# Fitting a nanobody to an Aeromonas DUF3630 protein

The surface this nanobody covered on its target, a DUF3630 family protein from Aeromonas, centered on a helix displaying tryptophan, arginine and histidine. Beside it lay a strand's phenylalanine and loops carrying glutamates, making an aromatic patch with charged edges. All structures and binding effects here were computed, not measured.

Target sequence: MWHLDKQDPVSGSLLLTHPGLDEASFPALAPSLLAAWELRLVEREQGADRHCWVVDFEGSKLLLQYEHYGEVCWLEVCHPDDRPLLDWLARHQAAQGLHSGSEGV

Starting nanobody: DVQLVESGGGLVQAGGSLRLSCAASGFTVSNYNMYWGRQAPGKGREWVSGIEANGDSTAYASSVKGRFTISRDNAKNTLYLQMNNLKPEDTALYYCARLPLLLSDSPPTQNSHWGQGTQVTVSS

A model of the two together, with the target as the first chain:
């Protein structure tokens, strides 16, 4: 499952991890993150050693990025005005920690 | 069945106030991150405000911060949006929604549940 490792205090970028994540597996794993956070895929771009997916949450564009050299995946805003949304999404994942949430139905 | 029913919209003059309600059934609102979105005529959707599950932390889009206040009443299983100092650009269909729980055993797809929305029209 996807896990929020930390949020950069300056940029707000969310550092994300998933078991078995690498450049090859990113396209197969990323859709579950999108579904969990209600993100809609807008555009995919892939370079020799990276992925950049433009995703949308309720009209706000975010960048979901993977970079192979550092083996890092992160979510960042396209526009600084969307920082409060990114912060709110980060709090949602923090509240879900190790089985912190439950669903009734 | 999960249902969200928005109400409280209407026609109001600029500078006025409205309070929107979002009555939920089929789930407990305090267990989910809940939010309000809106869609103006001929425009895409816009996230307006969110409130954290099992807490009081709130967040607002920059366009509404200081004017709008999100809240919930857990006894009534209802989410609210207090809108003050309304402007013509706030004219939109307003809707509430929930984020799915990431660690839920439910399928992650199609977990956003939307009502019909409630129309807010702000005249100049």
């Amino acid at each position: 499952m996807w896990h929020l490792d930390k949020q950069d205090p300056v940029s707000g970028s969310l550092l994300l991890t998933h078991p078995g994540l690498d450049e090859a597996s990113f396209p197969a794993l990323a859709p579950s993150l999108l579904a969990a956070w209600e993100l809609r895929l807008v555009e995919r771009e892939q370079g020799a050693d990276r992925h950049c997916w433009v995703v949308d949450f309720e009209g706000s564009k975010l960048l979901l990025q993977y970079e192979h050299y550092g083996e890092v995946c992160w979510l960042e805003v396209c526009h600084p005005d969307d920082r409060p949304l990114l912060d709110w999404l980060a709090r949602h994942q923090a509240a879900q920690g190790l089985h912190s949430g439950s669903e009734g139905v | 069945d999960v249902q969200l029913v928005e109400s409280g919209g209407g026609l109001v003059q600029a500078g006025g106030s409205l309070r929107l309600s979002c009555a939920a059934s089929g789930f407990t609102v305090s267990n989910y991150n809940m939010y309000w979105g809106r869609q103006a005529p001929g425009k895409g959707r816009e996230w307006v405000s969110g409130i954290e599950a099992n807490g009081d932390s709130t967040a607002y889009a920059s366009s509404v911060k200081g004017r709008f206040t999100i809240s919930r009443d857990n006894a009534k299983n209802t989410l609210y949006l207090q809108m003050n100092n309304l402007k013509p650009e706030d004219t939109a269909l307003y809707y509430c929604a929930r984020l799915p729980l990431l660690l839920s055993d439910s399928p992650p797809t199609q977990n956003s549940h939307w009502g019909q929305g409630t129309q807010v029209t702000v005249s100049s």

Numbering runs sequentially along each chain, without an antibody scheme. At the start, binder Y35 (in the loop CDR1), W47 (framework) and L99 (CDR3) rested against target F57 and W88, while binder Y35, Y95 and the W47 backbone hydrogen-bonded to target E58. Each mutant was built on and compared with the best design so far, called the working design.

## 1. L101Y+P108I

With L101Y+P108I installed, the binder was predicted to be about equivalent. In CDR3, L101 had only grazed the target, whereas tyrosine lay against target H92, A95 and Q96 and hydrogen-bonded to H99. However, binder position 108 lost target A35, and binder W114 lost target E58. The gains and losses may have cancelled, and neither mutation was kept.

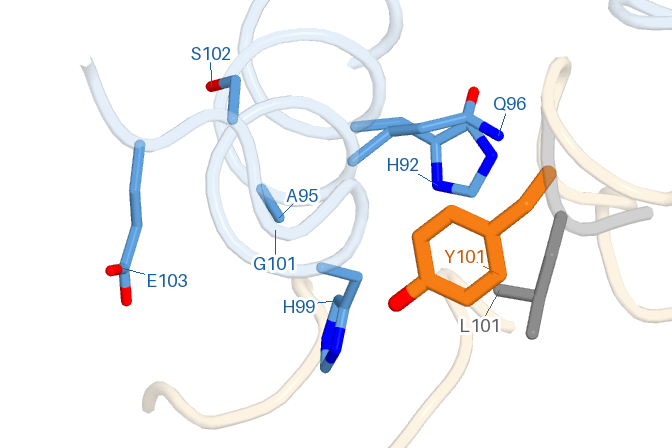
L101Y near target H92, A95, Q96 and H99, with the old side chain gray, the new one orange and target residues blue. In every panel, a dashed line is a polar contact in that particular model; the text follows the consensus of the predictions, so the two can differ.

## 2. N33P+L101R

Next came N33P+L101R, modelled to bind about as tightly as the working design, which stayed. Proline in CDR1 kept the asparagine's contact with target H92 but not W88. In CDR3, R101 settled against target Q96, while binder L102 lost its backbone hydrogen bond to that residue.

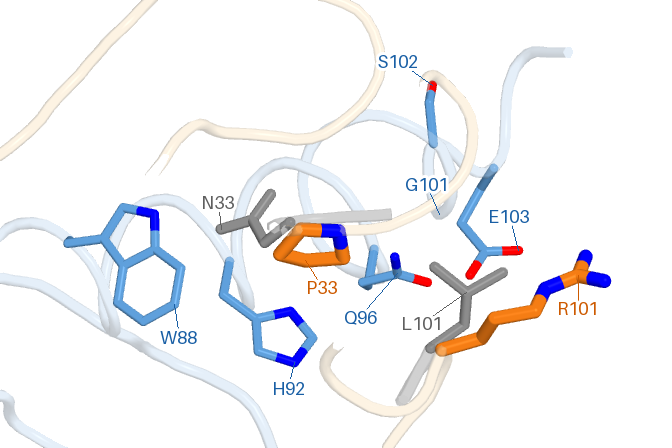
N33P+L101R beside target W88, H92 and Q96.

## 3. N33Q+Y35M

The N33Q+Y35M mutant's predicted grip was far looser than before. Both sites lay in CDR1, where N33 had touched target W88 and H92, and Y35 had spanned target F57, E58 and W88. No reliable placement emerged to show new contacts. Methionine lacks tyrosine's ring and hydroxyl, a plausible cost, though N33Q may have contributed.

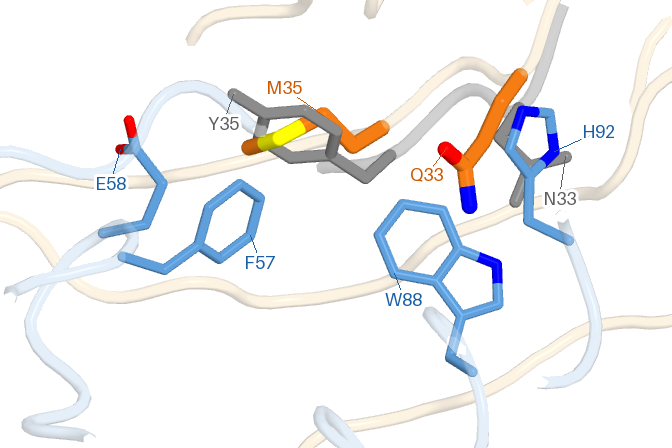
N33Q+Y35M with target F57, E58, W88 and H92.

## 4. N33S+L101R+L103F

After N33S+L101R+L103F, the computed affinity was higher, and this became the working design. The smaller S33 gave up target W88 but hydrogen-bonded to H92, and binder framework S62 gained a bond to the backbone of target D81. In CDR3, R101 and F103 only brushed the target, like the leucines before them. The new hydrogen bonds may explain the gain, but no mutation was isolated.

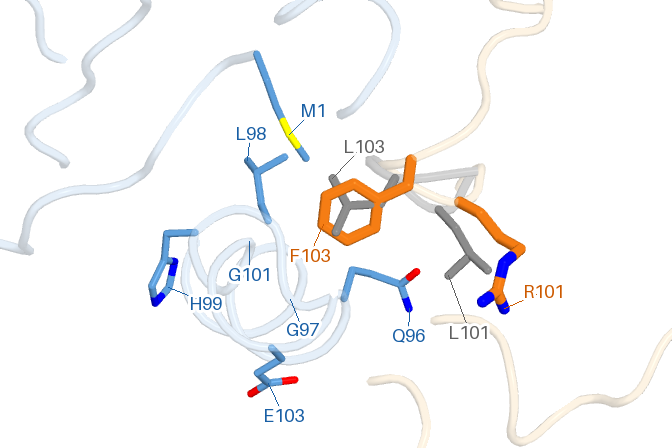
L101R+L103F near target M1, Q96 and H99.

## 5. G50E+A53R

With G50E+A53R, predicted binding suffered badly. In CDR2, G50 had skimmed target W88 and A53 had skimmed target A95, and the mutant could not be placed with confidence. There may have been too little room for long, charged side chains.

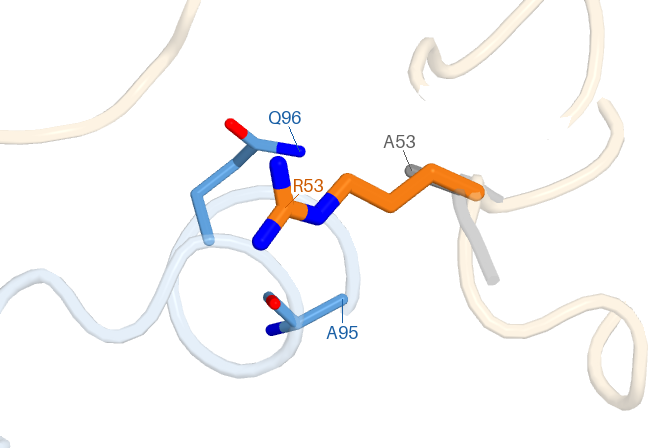
A53R laid onto the earlier design's pose, beside target A95 and Q96.

## 6. E52I

The E52I mutant was expected to bind more tightly than the working design, and replaced it. In CDR2, glutamate had formed a salt bridge with target R91, whereas isoleucine nestled against target W88, R91 and H92. Binder L102 lost target Q93 along the way. This lone mutation suggested that covering the rings and the arginine's stem with a branched, nonpolar side chain was worth more than pairing charges.

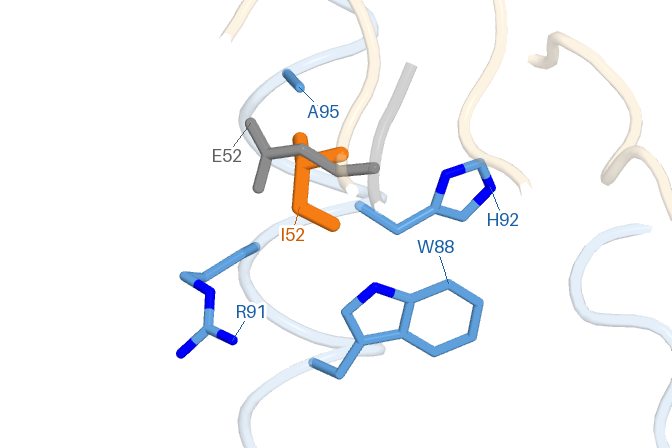
E52I among target W88, R91, H92 and A95.

## 7. N31D

With N31D in place, the modelled binder was neither superior nor inferior. This CDR1 position made no lasting target contact as asparagine or aspartate, which probably explains why the added charge mattered little. N31 stayed.

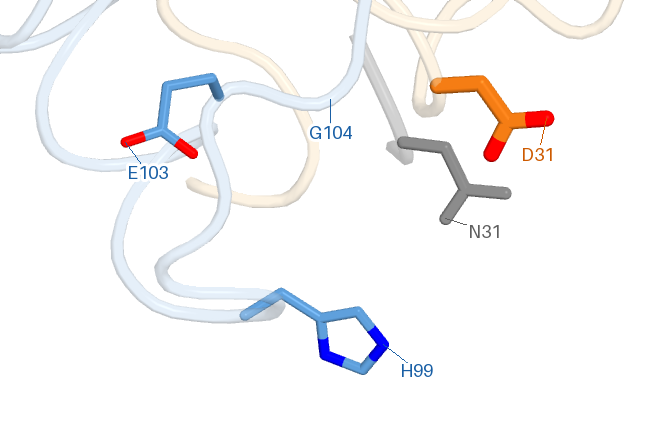
N31D with target H99, E103 and G104.

## 8. S33L+S57L+P100V

The combination S33L+S57L+P100V gave a far looser predicted binder than the working design. Binder S33 and CDR2's S57 had hydrogen-bonded to target H92 and R91, respectively, and the leucines offered only packing. In CDR3, V100 touched target E38 as proline had. The binder also shifted, separating its W47, Y95 and L99 from target F57, E58 and W88, respectively. Added bulk may have pushed the central contacts apart.

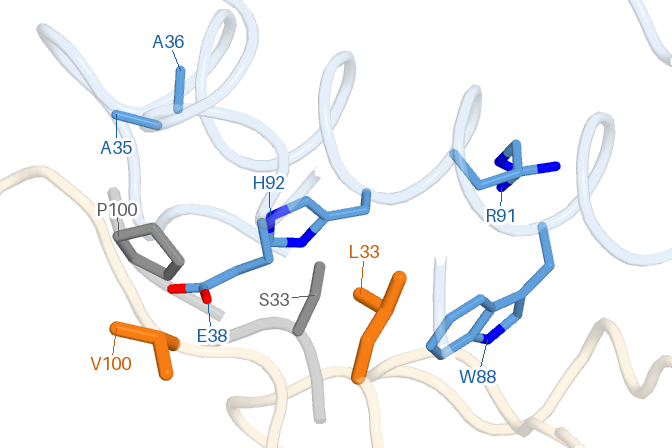
S33L+P100V near target E38, W88, R91 and H92.

## 9. A53G+L99E+F103Y

The A53G+L99E+F103Y mutant's computed hold was much weaker, with no dependable bound arrangement. Binder A53 and F103 had been marginal, but L99 had sat against target E38, F57, W88 and H92. A negative charge among those rings and near E38 seemed the likeliest problem, although it was not tested alone.

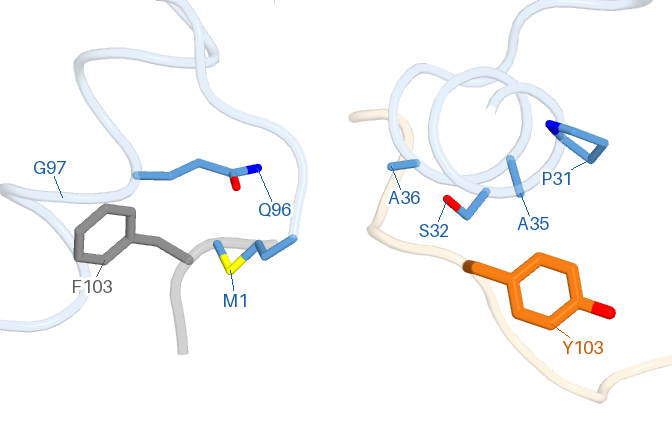
F103Y laid onto the earlier design's pose, near target M1, A35, A36 and Q96.

## 10. D105N+S112T

After D105N+S112T, predicted affinity rose, and both CDR3 mutations were carried forward. Position 105 lost a faint contact with target M1. T112 kept the serine's hydrogen bond to target E38, with less packing. These contacts did not explain the improvement.

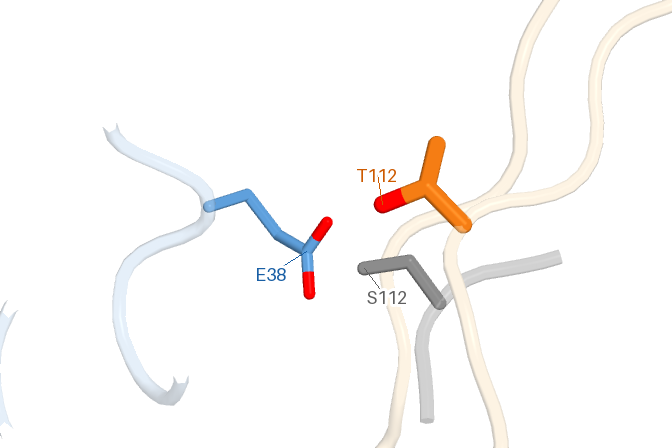
S112T beside target E38.

## 11. I52M+S57W+F103H

As for I52M+S57W+F103H, modelled binding suffered. Methionine lost the isoleucine's contact with target W88, and binder H103 remained peripheral. W57 spread over target D87, W88 and R91, but the hydrogen bonds to R91 from binder S57 and the T58 backbone disappeared. The larger ring apparently could not repay those losses.

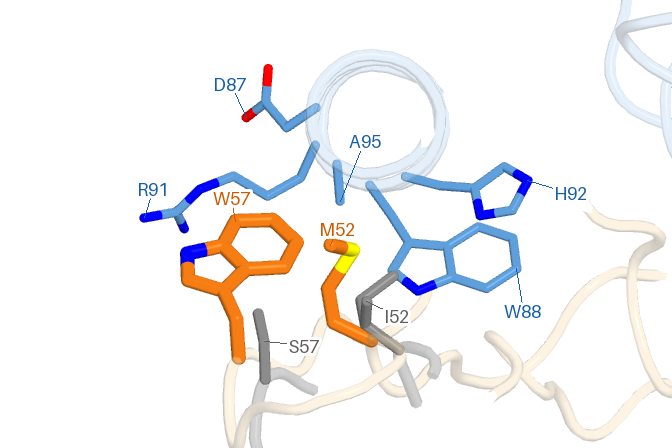
I52M+S57W with target D87, W88, R91 and H92.

## 12. G50K+L99I

The G50K+L99I mutant was expected to bind far less tightly than the working design, and its position on the target was uncertain. Lysine added bulk and charge where glycine had just reached target W88. Isoleucine branches nearer the backbone than leucine and may have fitted poorly against target F57, W88 and H92. Either could have been responsible.

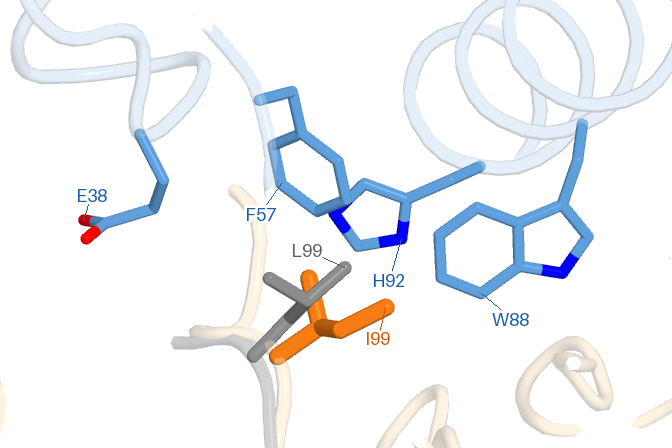
L99I laid onto the earlier design's pose, among target E38, F57, W88 and H92.

## 13. Y35W+S57T+F103Y

With Y35W+S57T+F103Y installed, the binder was predicted to be far inferior, and no convincing complex emerged. Binder Y35 had hydrogen-bonded to target E58 and binder S57 to target R91, while F103 had hardly engaged. Tryptophan is larger than tyrosine and lacks its hydroxyl, so an aromatic ring alone may not suffice at 35, though the accompanying mutations clouded that reading.

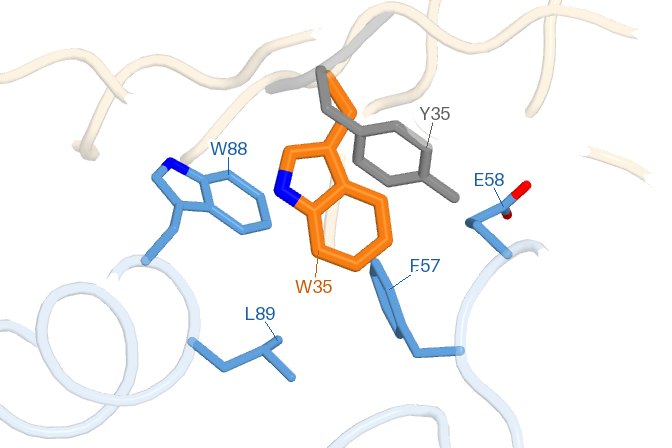
Y35W laid onto the earlier design's pose, near target F57, E58 and W88.

## 14. I52Q+R101G

The pair I52Q+R101G produced a much looser binder in the computation. Glutamine retained the isoleucine's neighbors and added hydrogen bonds to the backbone of target W88 and H92. Position 101 still only grazed target Q96, while binder P100 lost target E38. Burying a polar amide may have cost more than its bonds returned, or glycine may have unsettled CDR3.

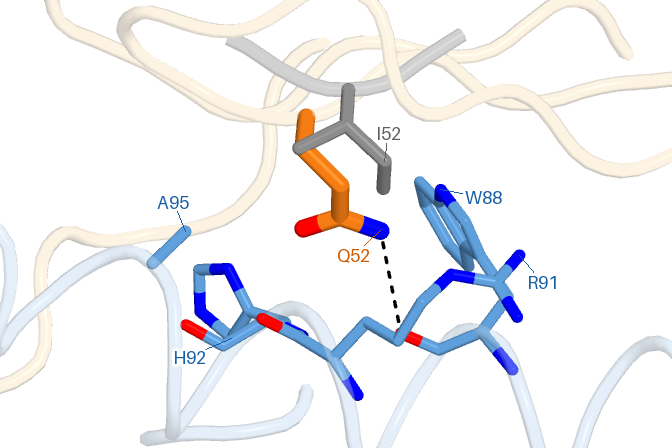
I52Q against target W88, R91 and H92.

## 15. P100G+L102G

The P100G+L102G mutant's predicted grip was tighter than before, making it the working design. Position 100 exchanged packing against target E38 for a backbone hydrogen bond to H92, and binder W114 took up contact with E38. Position 102 gave up its hold on target Q96.

Meanwhile binder F103, previously peripheral, now sat among target W2, H3, L33, A36, W37 and Q93. The flexible glycines may have let CDR3 rearrange and seat that ring.

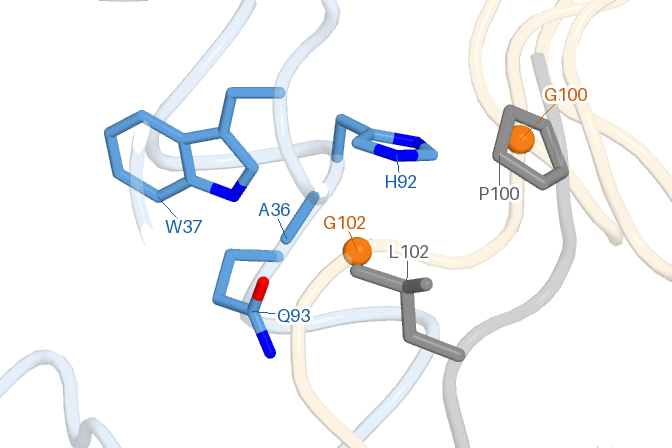
P100G+L102G, with the old binder laid onto the new pose, near target A36, W37, H92 and Q93.

## 16. S33L+F103L

After S33L+F103L, computed affinity was far lower. Binder L33 touched target W88 and H92 without the serine's hydrogen bond, and binder I52 lost both of those residues, suggesting crowding. Binder L103 still reached target W2, H3 and W37 but no longer L33, A36 or Q93. Both sites plausibly contributed.

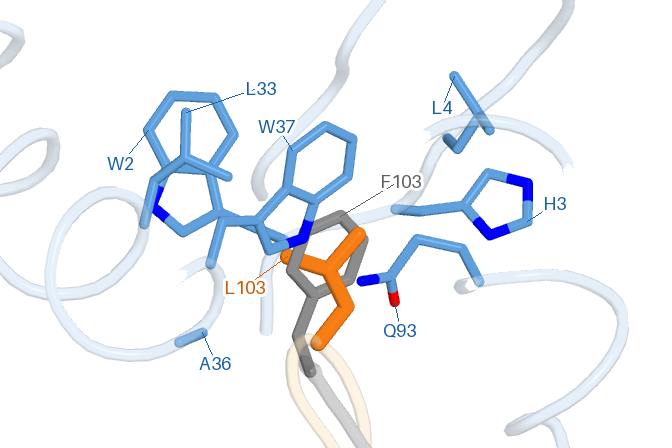
F103L among target W2, H3, L33, A36, W37 and Q93.

## 17. S33A+Y35D+S57N

In the case of S33A+Y35D+S57N, predicted binding fell steeply, leaving no trustworthy placement. Alanine removed the hydroxyl that had bonded to target H92, and aspartate put a negative charge where tyrosine had met target E58. Both looked more costly than changing binder S57, which by then only skimmed target R91.

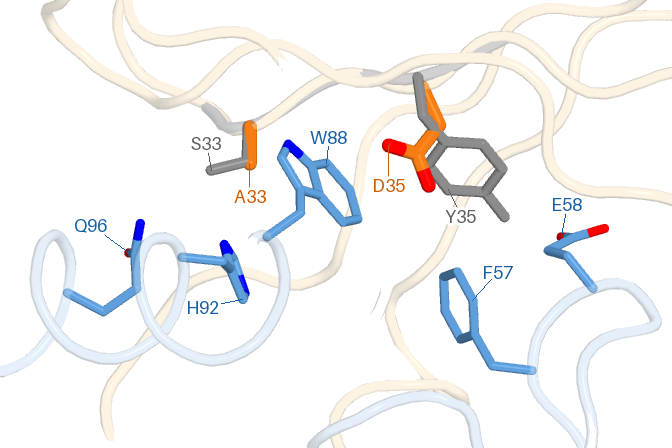
S33A+Y35D laid onto the earlier design's pose, near target F57, E58, W88 and H92.

## 18. M34I+Y35Q+A53L

The M34I+Y35Q+A53L mutant was expected to bind far more weakly than the working design. Q35 preserved the hydrogen bond to target E58 but lost F57. Its CDR1 neighbor at 34 stayed marginal, and L53 gained packing against target A95 and H99. The binder shifted, costing framework R45 and E46 contacts with target E58, and W47 its contact with target F57. A hydrogen bond at 35 may not have been enough without the ring.

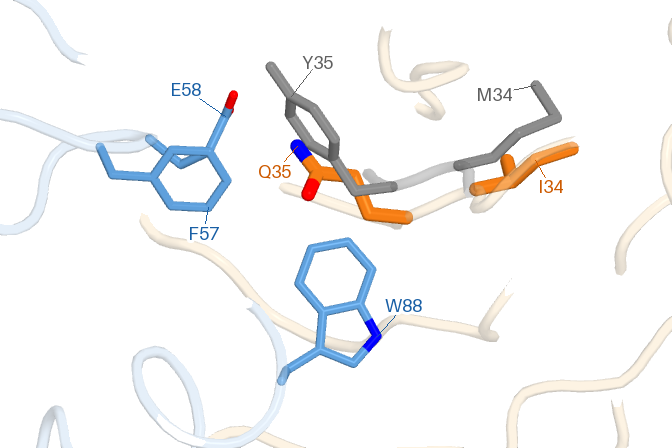
M34I+Y35Q beside target F57, E58 and W88.

## The final design

Mutant 15 was the best overall, with far better predicted binding than the start and a confidently modelled interface. It carried N33S+E52I+P100G+L101R+L102G+L103F+D105N+S112T.

Final sequence: DVQLVESGGGLVQAGGSLRLSCAASGFTVSNYSMYWGRQAPGKGREWVSGIIANGDSTAYASSVKGRFTISRDNAKNTLYLQMNNLKPEDTALYYCARLGRGFSNSPPTQNTHWGQGTQVTVSS

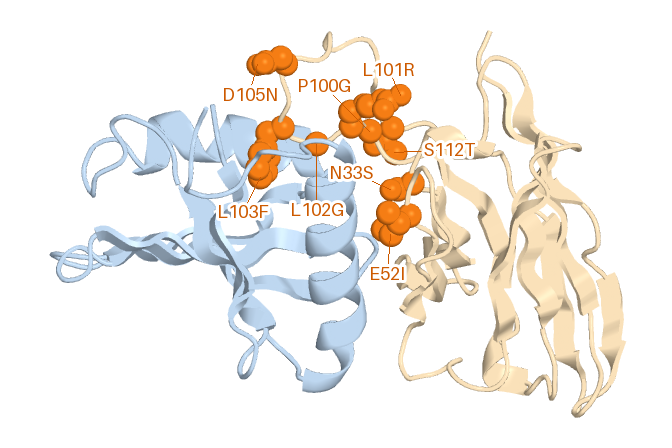
The whole final complex, with the target pale blue, the binder pale orange and side chains that differ from the start as orange spheres.

## What this target wants

The predictions favored close, largely nonpolar cover over target F57, W88 and H92, supplied by binder Y35, W47, I52 and L99. Isoleucine at 52 had the cleanest support, being the only gain from a single mutation. The final model also placed an aromatic side chain, binder F103, against the patch around target W2 and W37, with glycines at binder 100 and 102 probably helping it get there.

Around that center, the predictions favored well-placed polar groups: a small hydroxyl at binder 33 for target H92, another at binder 112 for target E38, and binder Y35, R45, Y95, W114 and the backbone of 46 and 47 for target E58.

They disfavored every mutant that replaced binder Y35 or L99, put leucine at 33 or put a long, charged residue at 50, though each of those changes came with others. Extra contacts at the rim brought no predicted benefit when central ones were lost.